A surface crowded with arginine and lysine poses an awkward chemical problem: its long, charged side chains are flexible and comfortable in water, so a binder has to offer them something better. This site on the ribonuclease P protein component from a Latescibacteria bacterium combined such residues with a patch of aromatic and aliphatic ones, presenting two kinds of chemistry to an 80-residue minibinder. All structures and binding effects described here were predicted by computation, and none was measured in a laboratory.

Target sequence: MEKLTSRELSPLFEKGRRKRGKVLDLYWMPSDSFKVAVLLTRKVKGSVVRSKTRRRVKEALRLLLPEVKRGCHIAVVVRNGDKDYWELLRELKDLLRSVGLLCGRRYGA

Starting binder: KLLTRKEARKVAKKVAKAFKKGLKGVKSPKARKKIVDKILDKTEKKYEKKGYEVSFPESENPDAMIEFTRHYLLSNAEDN

The two are predicted to dock like this:
């Protein structure tokens, strides 16, 4: 899972499309490569909570990654760190689906 | 509640002025980040007290935080 640099994130926030969920913001734009980032807002406090939240969202994104369309840059911004893994996974999937970034059904793989 | 786009532009302008004033002559990345964090903390607290959802992405690079602040604030505003 290739990570966006700070230089790559700036155009994504400036020119990318945005969809706001309950606790996640999804940003995306077309690109020649496929790169992702998980960021936390400054409202997520504490090193332990921040590390746990980042890991959970990254794991949720990895689980969904086979279904995510390529040829784009994606950033997930977490606004609140007090959320259950399954809640984060469901919201992330719903966001990706709602903006057309999920492929069709996956069979067997 | 979200800021309107007009409100978000006003907040972004005020924050940019605060960055310019507070960072004048400050060269150390560590000192610059401390100033940026202080300005963003104040802004977040001000609008939280008014019931607004205003927050900013965190980065260890203060120049990245300055750039993200304007774009993120405007992108996250109410479209109506």
């Amino acid at each position: 899972m290739e990570k966006l640099t700070s230089r790559e994130l700036s155009p994504l926030f400036e020119k990318g499309r945005r969809k706001r969920g309950k606790v996640l913001d999804l940003y995306w734009m077309p690109s020649d490569s496929f790169k992702v980032a998980v960021l936390l807002t400054r409202k997520v406090k504490g090193s332990v909570v921040r590390s746990k939240t980042r890991r959970r969202v990254k794991e949720a994104l990895r689980l969904l990654l086979p279904e995510v369309k390529r040829g784009c840059h994606i950033a997930v911004v977490v606004r609140n760190g007090d959320k259950d893994y399954w809640e984060l996974l469901r919201e992330l999937k719903d966001l990706l689906r709602s903006v057309g970034l999920l492929c069709g059904r996956r069979y067997g793989a | 509640k979200l800021l309107t786009r007009k409100e978000a532009r006003k907040v972004a302008k005020k924050v940019a002025k605060a960055f310019k004033k507070g960072l004048k002559g400050v060269k150390s990345p560590k000192a610059r980040k401390k100033i940026v964090d202080k300005i963003l903390d104040k802004t977040e607290k001000k609008y939280e007290k008014k019931g607004y959802e205003v927050s900013f992405p965190e980065s260890e690079n203060p120049d990245a935080m300055i750039e993200f602040t304007r774009h993120y604030l405007l992108s996250n505003a109410e479209d109506n």

In the starting model, the binder's second helix set acidic residues against target R42 and K43. A loop then ran alongside target L40 and R42, and the third helix covered target L9, F13 and Y27. Each mutant was built on and compared with the baseline, the best design up to that point.

## S75A

Binder S75, in the third helix, rested against target Y27 and hydrogen-bonded to it, while its backbone bonded to target R18. Alanine scored about level with the baseline and was not kept. The backbone bond survived and both Y27 contacts disappeared, suggesting that the serine hydroxyl contributed little overall.

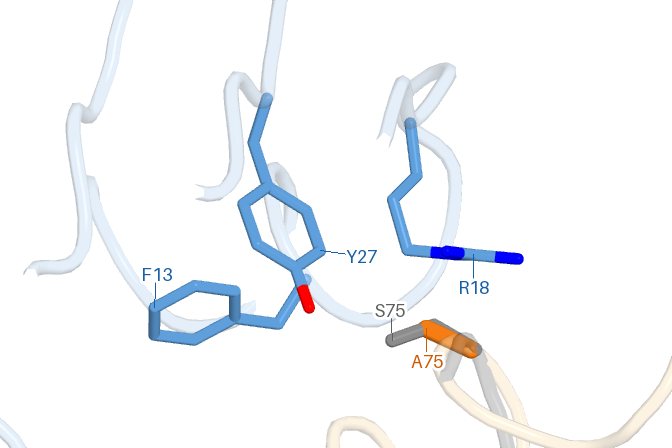
S75A with target F13, R18 and Y27, showing the old side chain in gray, the new one in orange and the target's residues in blue. The close-ups each come from a single predicted structure, whose polar contacts are dashed; the description keeps to bonds found in a majority of the models.

## L40G/P57K/E67G

Binder L40 lay against target R42, binder P57 against target F13, and binder E67 hydrogen-bonded to target S10. The triple mutant was strongly disfavored by the calculation. No reliable bound arrangement emerged. Two glycines may have loosened the helices, and lysine may have suited the nonpolar patch poorly, but these effects could not be separated.

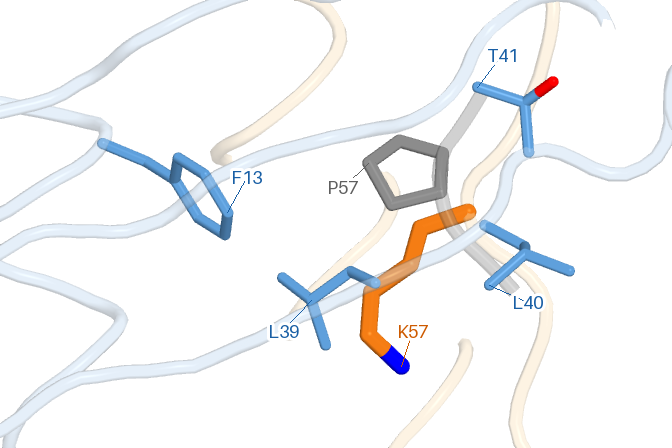
P57K with target F13, L39, L40 and T41.

## E44R/A64F/E67L

On the binder, E44 formed a salt bridge with target R42, A64 grazed target S6, and E67 bonded to target S10. This mutant scored far below the baseline, and its position on the target was uncertain. Turning an acid into an arginine beside another arginine could have caused repulsion, although either of the other mutations might have shared the blame.

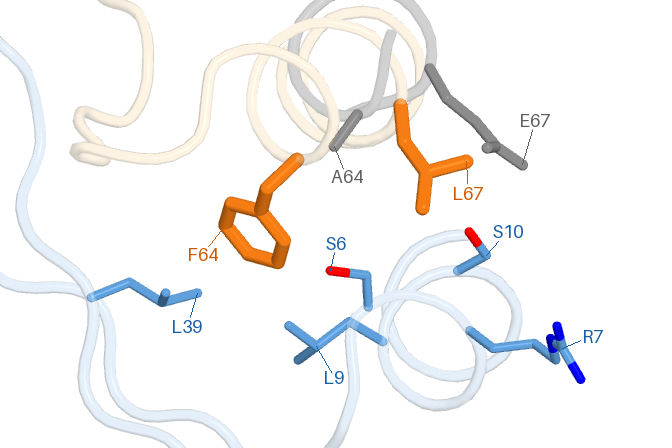
E67L and A64F near target S6, R7, L9, S10 and L39.

## L2F

Near the binder's amino terminus, L2 made only glancing contact with target R20. Phenylalanine was computed to be roughly neutral, so leucine stayed. The ring settled against R20, which gained bonds to binder N76 and E78 but lost its salt bridge to binder E53. The exchange of partners apparently brought no net benefit.

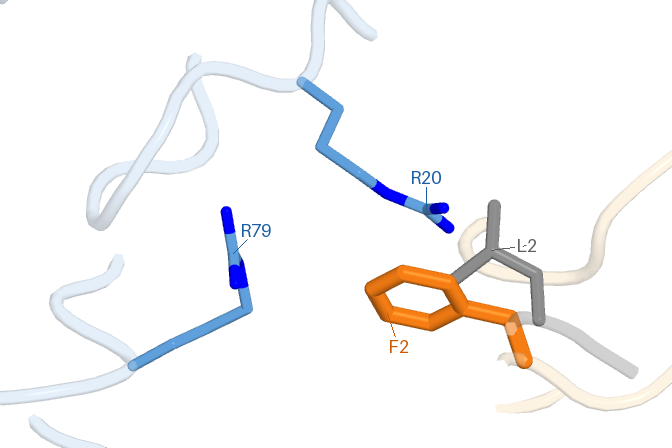
L2F beside target R20 and R79.

## L2D/E44V/F56W

Binder L2 brushed target R20, while binder E44 and F56 engaged target R42 through a salt bridge and a backbone hydrogen bond, respectively. The combination was far inferior by the score. It gave no trustworthy complex to inspect. Losing the acid at binder position 44 was one plausible cause, and crowding the loop with tryptophan was another.

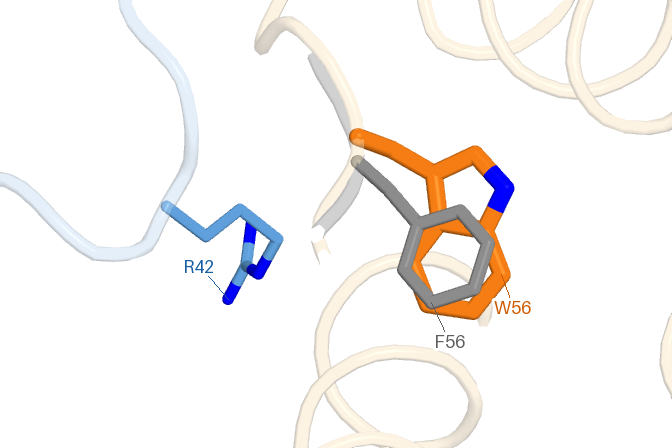
F56W next to target R42.

## E53D

The binder's loop residue E53 formed a salt bridge with target R20. Shortening it to aspartate was neither favored nor disfavored by the calculation, and the baseline stood. D53 paired with both R20 and K43 on the target, while binder E44 stopped packing against target R42. An extra exposed ion pair may have been worth little, since water competes for both charges.

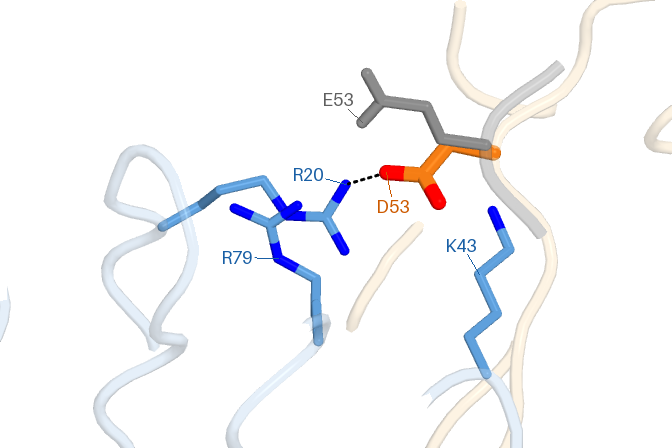
E53D with target R20, K43 and R79.

## E58Q

Binder E58 made a backbone-to-backbone hydrogen bond with target L40 and lay along target R42 and R50. Glutamine scored about the same and was not adopted. It preserved those contacts and added a hydrogen bond to R42, although binder P57 lost touch with target F13. Backbone pairing and side-chain shape seemed to matter more here than charge.

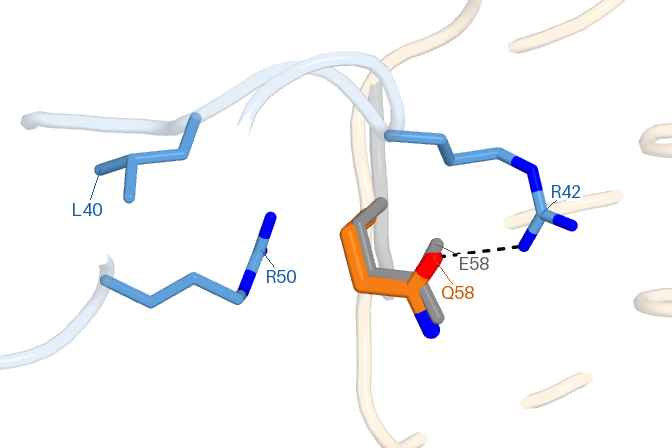
E58Q among target L40, R42 and R50.

## N76W

Binder N76 sat at the edge of contact with target R18, R20, D25 and Y27. Tryptophan was equivalent by the score, and asparagine remained. The large ring pressed against all four, reached target K19 and hydrogen-bonded to Y27. Binder Y72 meanwhile lost its packing with target F13, which may have offset the added surface.

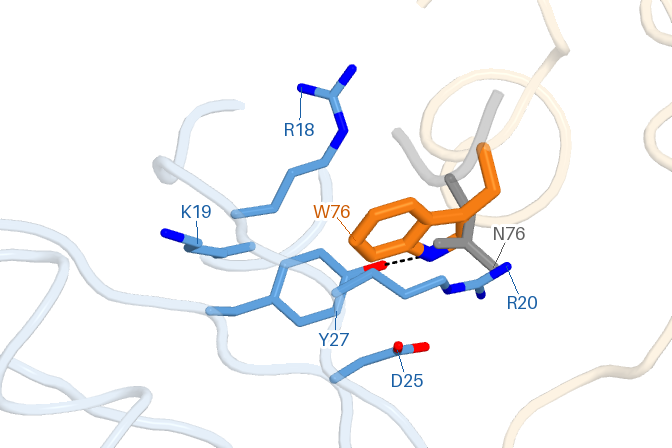
N76W with target R18, K19, R20, D25 and Y27.

## P57Q

In the binder's loop, P57 leaned on the ring of target F13. The mutation to glutamine was computed to be unfavorable. Q57 touched target L39 instead, and binder E44 no longer packed against target R42. A polar amide was probably a poor match for these nonpolar neighbors, which could not replace its hydrogen bonds to water.

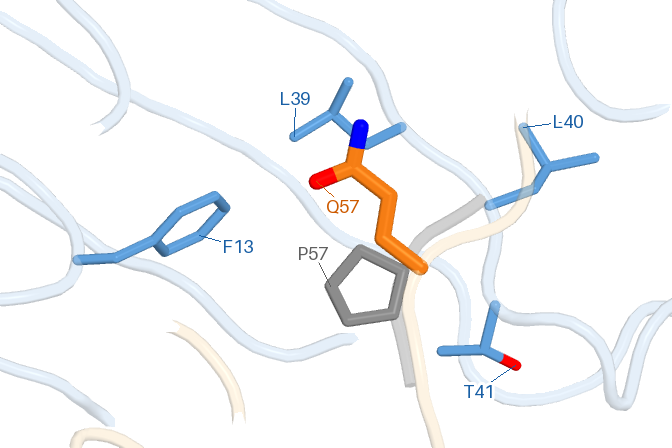
P57Q near target F13, L39, L40 and T41.

## Y72L

Binder Y72 spanned target F13, Y27 and V77 and hydrogen-bonded to target D25. Leucine scored below the baseline. It still met F13 and Y27 but reached neither V77 nor D25. Binder S75 also lost both hydrogen bonds, and binder P57 its contact with F13, suggesting that tyrosine's reach helped seat the surrounding interface.

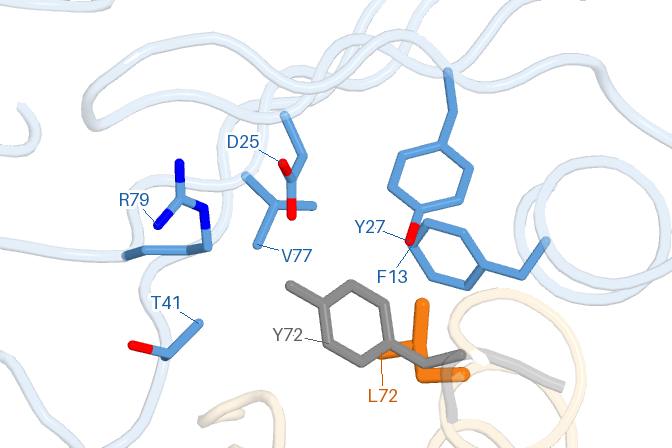
Y72L with target residues including F13, D25, Y27 and V77.

## A64S

Binder A64 only skimmed target S6. Serine left the score essentially unchanged and was not retained. Its hydroxyl bonded to S6, while binder P57 slipped off target F13. A hydrogen bond at the rim of an interface often just replaces one to water, which may have happened here.

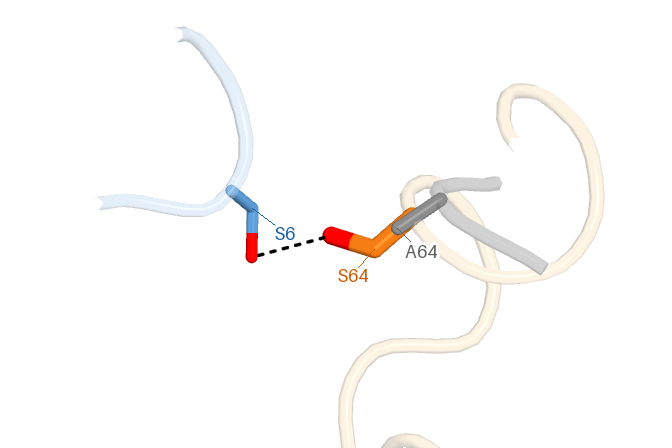
A64S beside target S6.

## H71V

Binder H71, on the third helix, lay against target F13 and E14. Valine was favored by the calculation, and this mutant became the baseline. V71 touched the same two residues, so the contacts alone did not explain the gain. A compact, nonpolar side chain may simply have fitted beside F13 better than a polar imidazole.

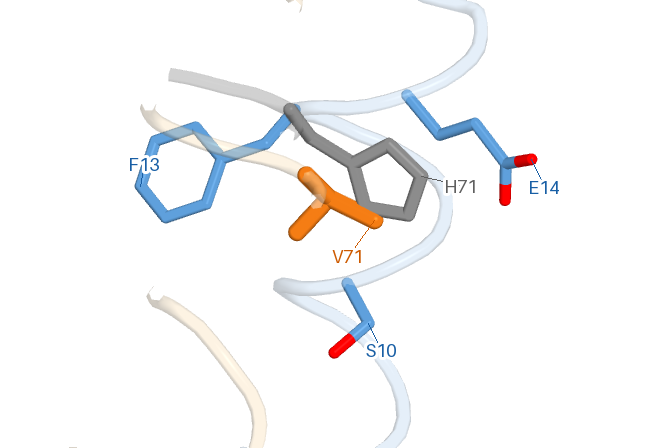
H71V with target S10, F13 and E14.

## V54I

In the new baseline, binder V54 was only just in contact with target K43. Isoleucine scored on a par with valine, and the baseline was unchanged. I54 bonded to K43 through its backbone, an interaction that needed no extra methyl group. Binder E58 swapped its salt bridge from target R42 to R50, apparently an even trade.

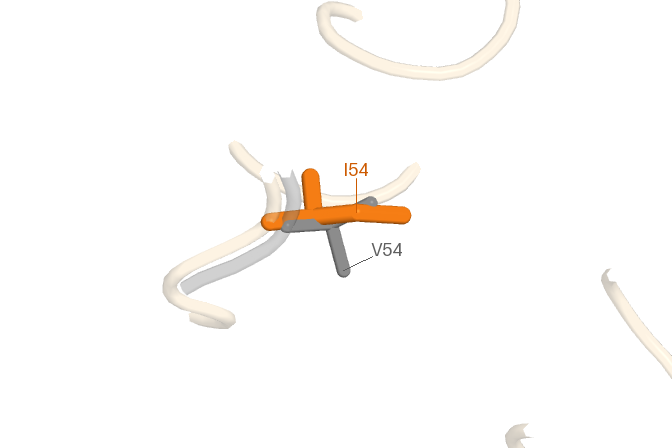
V54I, with no target residue near enough to be drawn.

## P62D

Binder P62, early in the third helix, had no lasting contact with the target. Aspartate was inferior by the score. It made no stable contact either, but binder E58 left target R42 for R50, and binder E67 lost its bond to target S10 and approached the like-charged target E14. Proline's rigidity may have helped position the loop and helix.

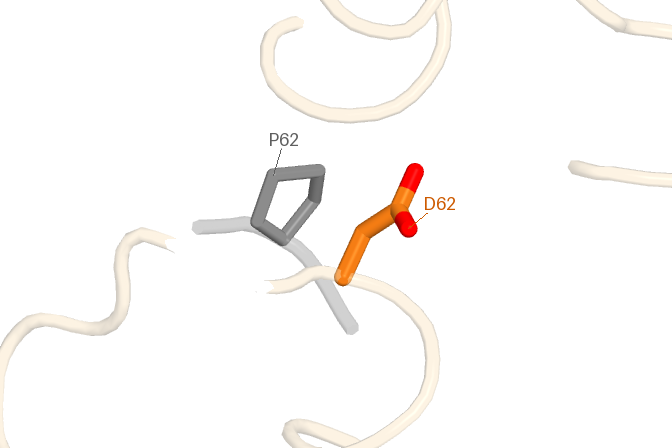
P62D, with no target residue within drawing range.

## F68N

The ring of binder F68 nestled among target S6, L9 and F13. Asparagine was computed to be highly unfavorable. It made only faint contact with target S6, L9 and S10. The small, polar side chain probably left this hydrophobic patch poorly covered.

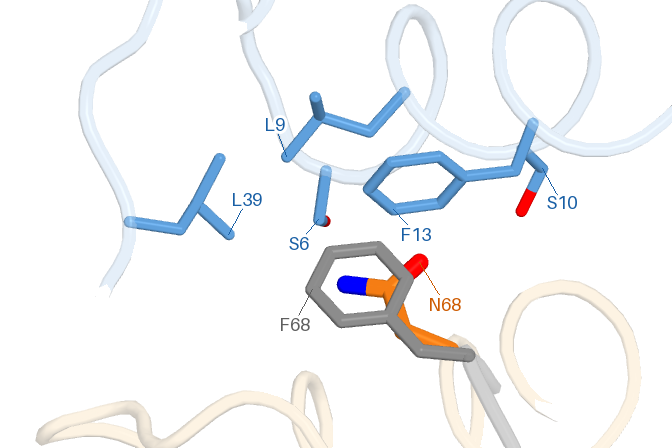
F68N with target S6, L9, S10, F13 and L39.

## K13R/V54I/F68L

Binder K13 had no consistent target partner, binder V54 grazed target K43, and binder F68 covered target S6, L9 and F13. The mutant scored above the baseline, and all three mutations were carried forward.

Binder R13 still lacked a partner, I54 made its backbone bond to K43, and L68 fitted against target L9, S10 and F13. Binder E67 moved its hydrogen bond from target S10 to S6. Because V54I alone had been neutral, repacking around the leucine was a plausible explanation, but no mutant isolated it.

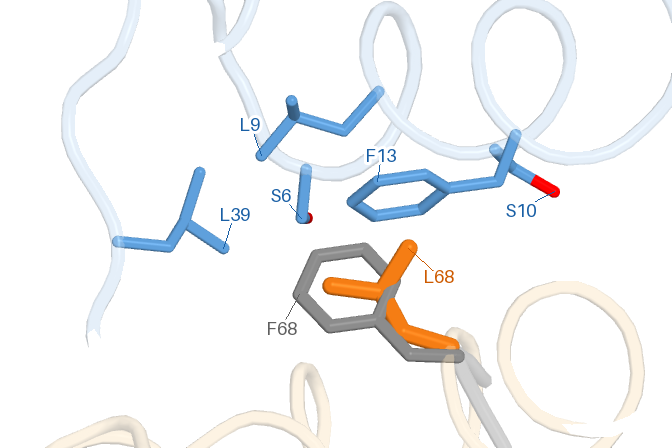
F68L among target S6, L9, S10, F13 and L39.

## P57L

By now, binder P57 only brushed target L39, L40, T41 and R42. Leucine was superior by the score and joined the baseline. It packed against target F13 and L39, while binder L68 shifted from F13 toward target S6 and binder E58 gained a salt bridge to target R50. Binder S55 lost its contact with target K43, and binder E67 its bond to S6. Given glutamine's earlier result, the benefit probably came from filling this space with a nonpolar side chain.

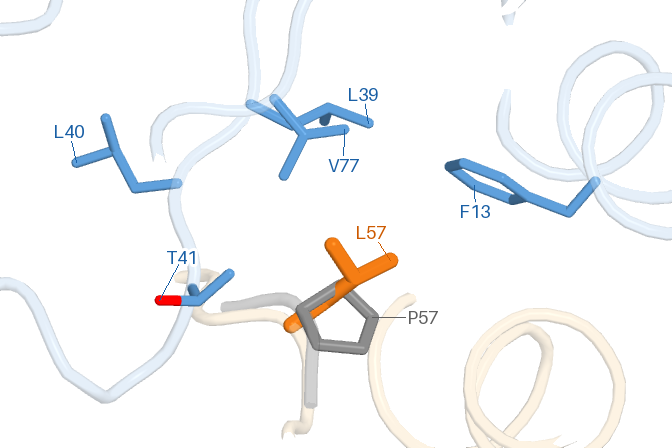
P57L with target F13, L39, L40, T41 and V77.

## E53Y/M65Q/E67D

Binder E53 paired with target R20, binder M65 lightly touched target R42, and binder E67 rested on target S6. Together the mutations were computed to be about neutral, and none was kept. Y53 gave up the salt bridge and lay against target K43, while Q65 and D67 made only marginal contacts. These positions appeared tolerant, though opposing effects could have canceled.

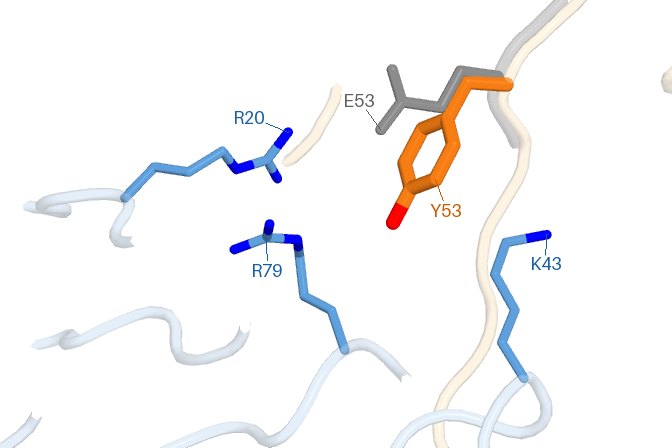
E53Y near target R20, K43 and R79.

## D37E/F56I/L68M

Binder D37 held target R42 by a salt bridge and a backbone bond, binder F56 met the same arginine through backbone pairing and packing, and binder L68 covered target S6, L9 and S10. The calculation disfavored this mutant.

E37 kept only the salt bridge, I56 preserved both contacts, and M68 exchanged target S6 for F13. Binder L57 reached target V77, but binder E58 lost its salt bridge to R42, and binder E67 moved from S6 to S10, near the negative target E14. A poorer arrangement around R42 may have contributed, though no single mutation could be blamed.

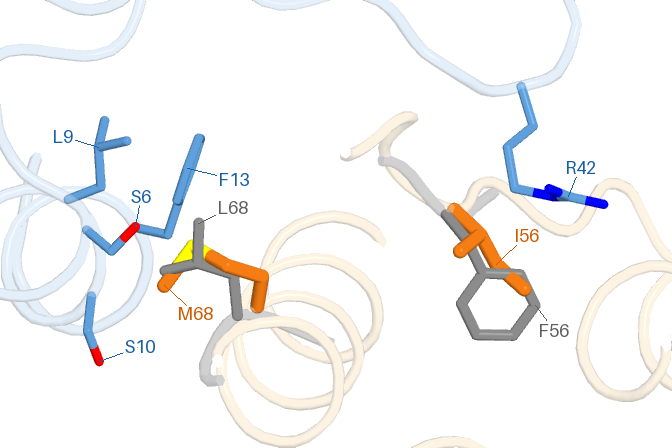
L68M and F56I with target S6, L9, S10, F13 and R42.

## The final design

The best design was K13R/V54I/P57L/F68L/H71V. It scored far above the starting binder, and its interface was predicted with confidence.

Final binder: KLLTRKEARKVARKVAKAFKKGLKGVKSPKARKKIVDKILDKTEKKYEKKGYEISFLESENPDAMIELTRVYLLSNAEDN

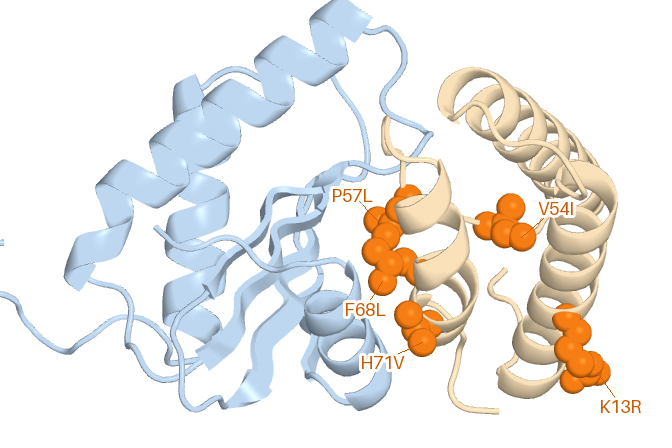
The final complex, with the target in pale blue, the binder in pale orange and the side chains that differ from the start as orange spheres.

## What this target wanted

The predictions favored well-fitted nonpolar side chains over the target patch formed by L9, F13, Y27, L39 and V77. On the binder, that meant leucine at 57, valine at 71, tyrosine at 72 and a hydrophobic residue at 68, where leucine was favored as part of a triple mutant.

Around that patch, the favored designs kept binder D37, D41 and E44 beside target R42, and binder E48 beside target K43. The binder loop added backbone hydrogen bonds at 54, 56 and 58. Extra polar contacts or aromatic bulk at the margins brought no predicted gain.

The calculations argued against polar amides at binder positions 57 and 68, leucine in place of Y72, and aspartate in place of P62, even though that proline had no steady target contact. Removing the acid at binder position 44 or 67 also looked risky for predicted binding, although that evidence came only from combined mutations.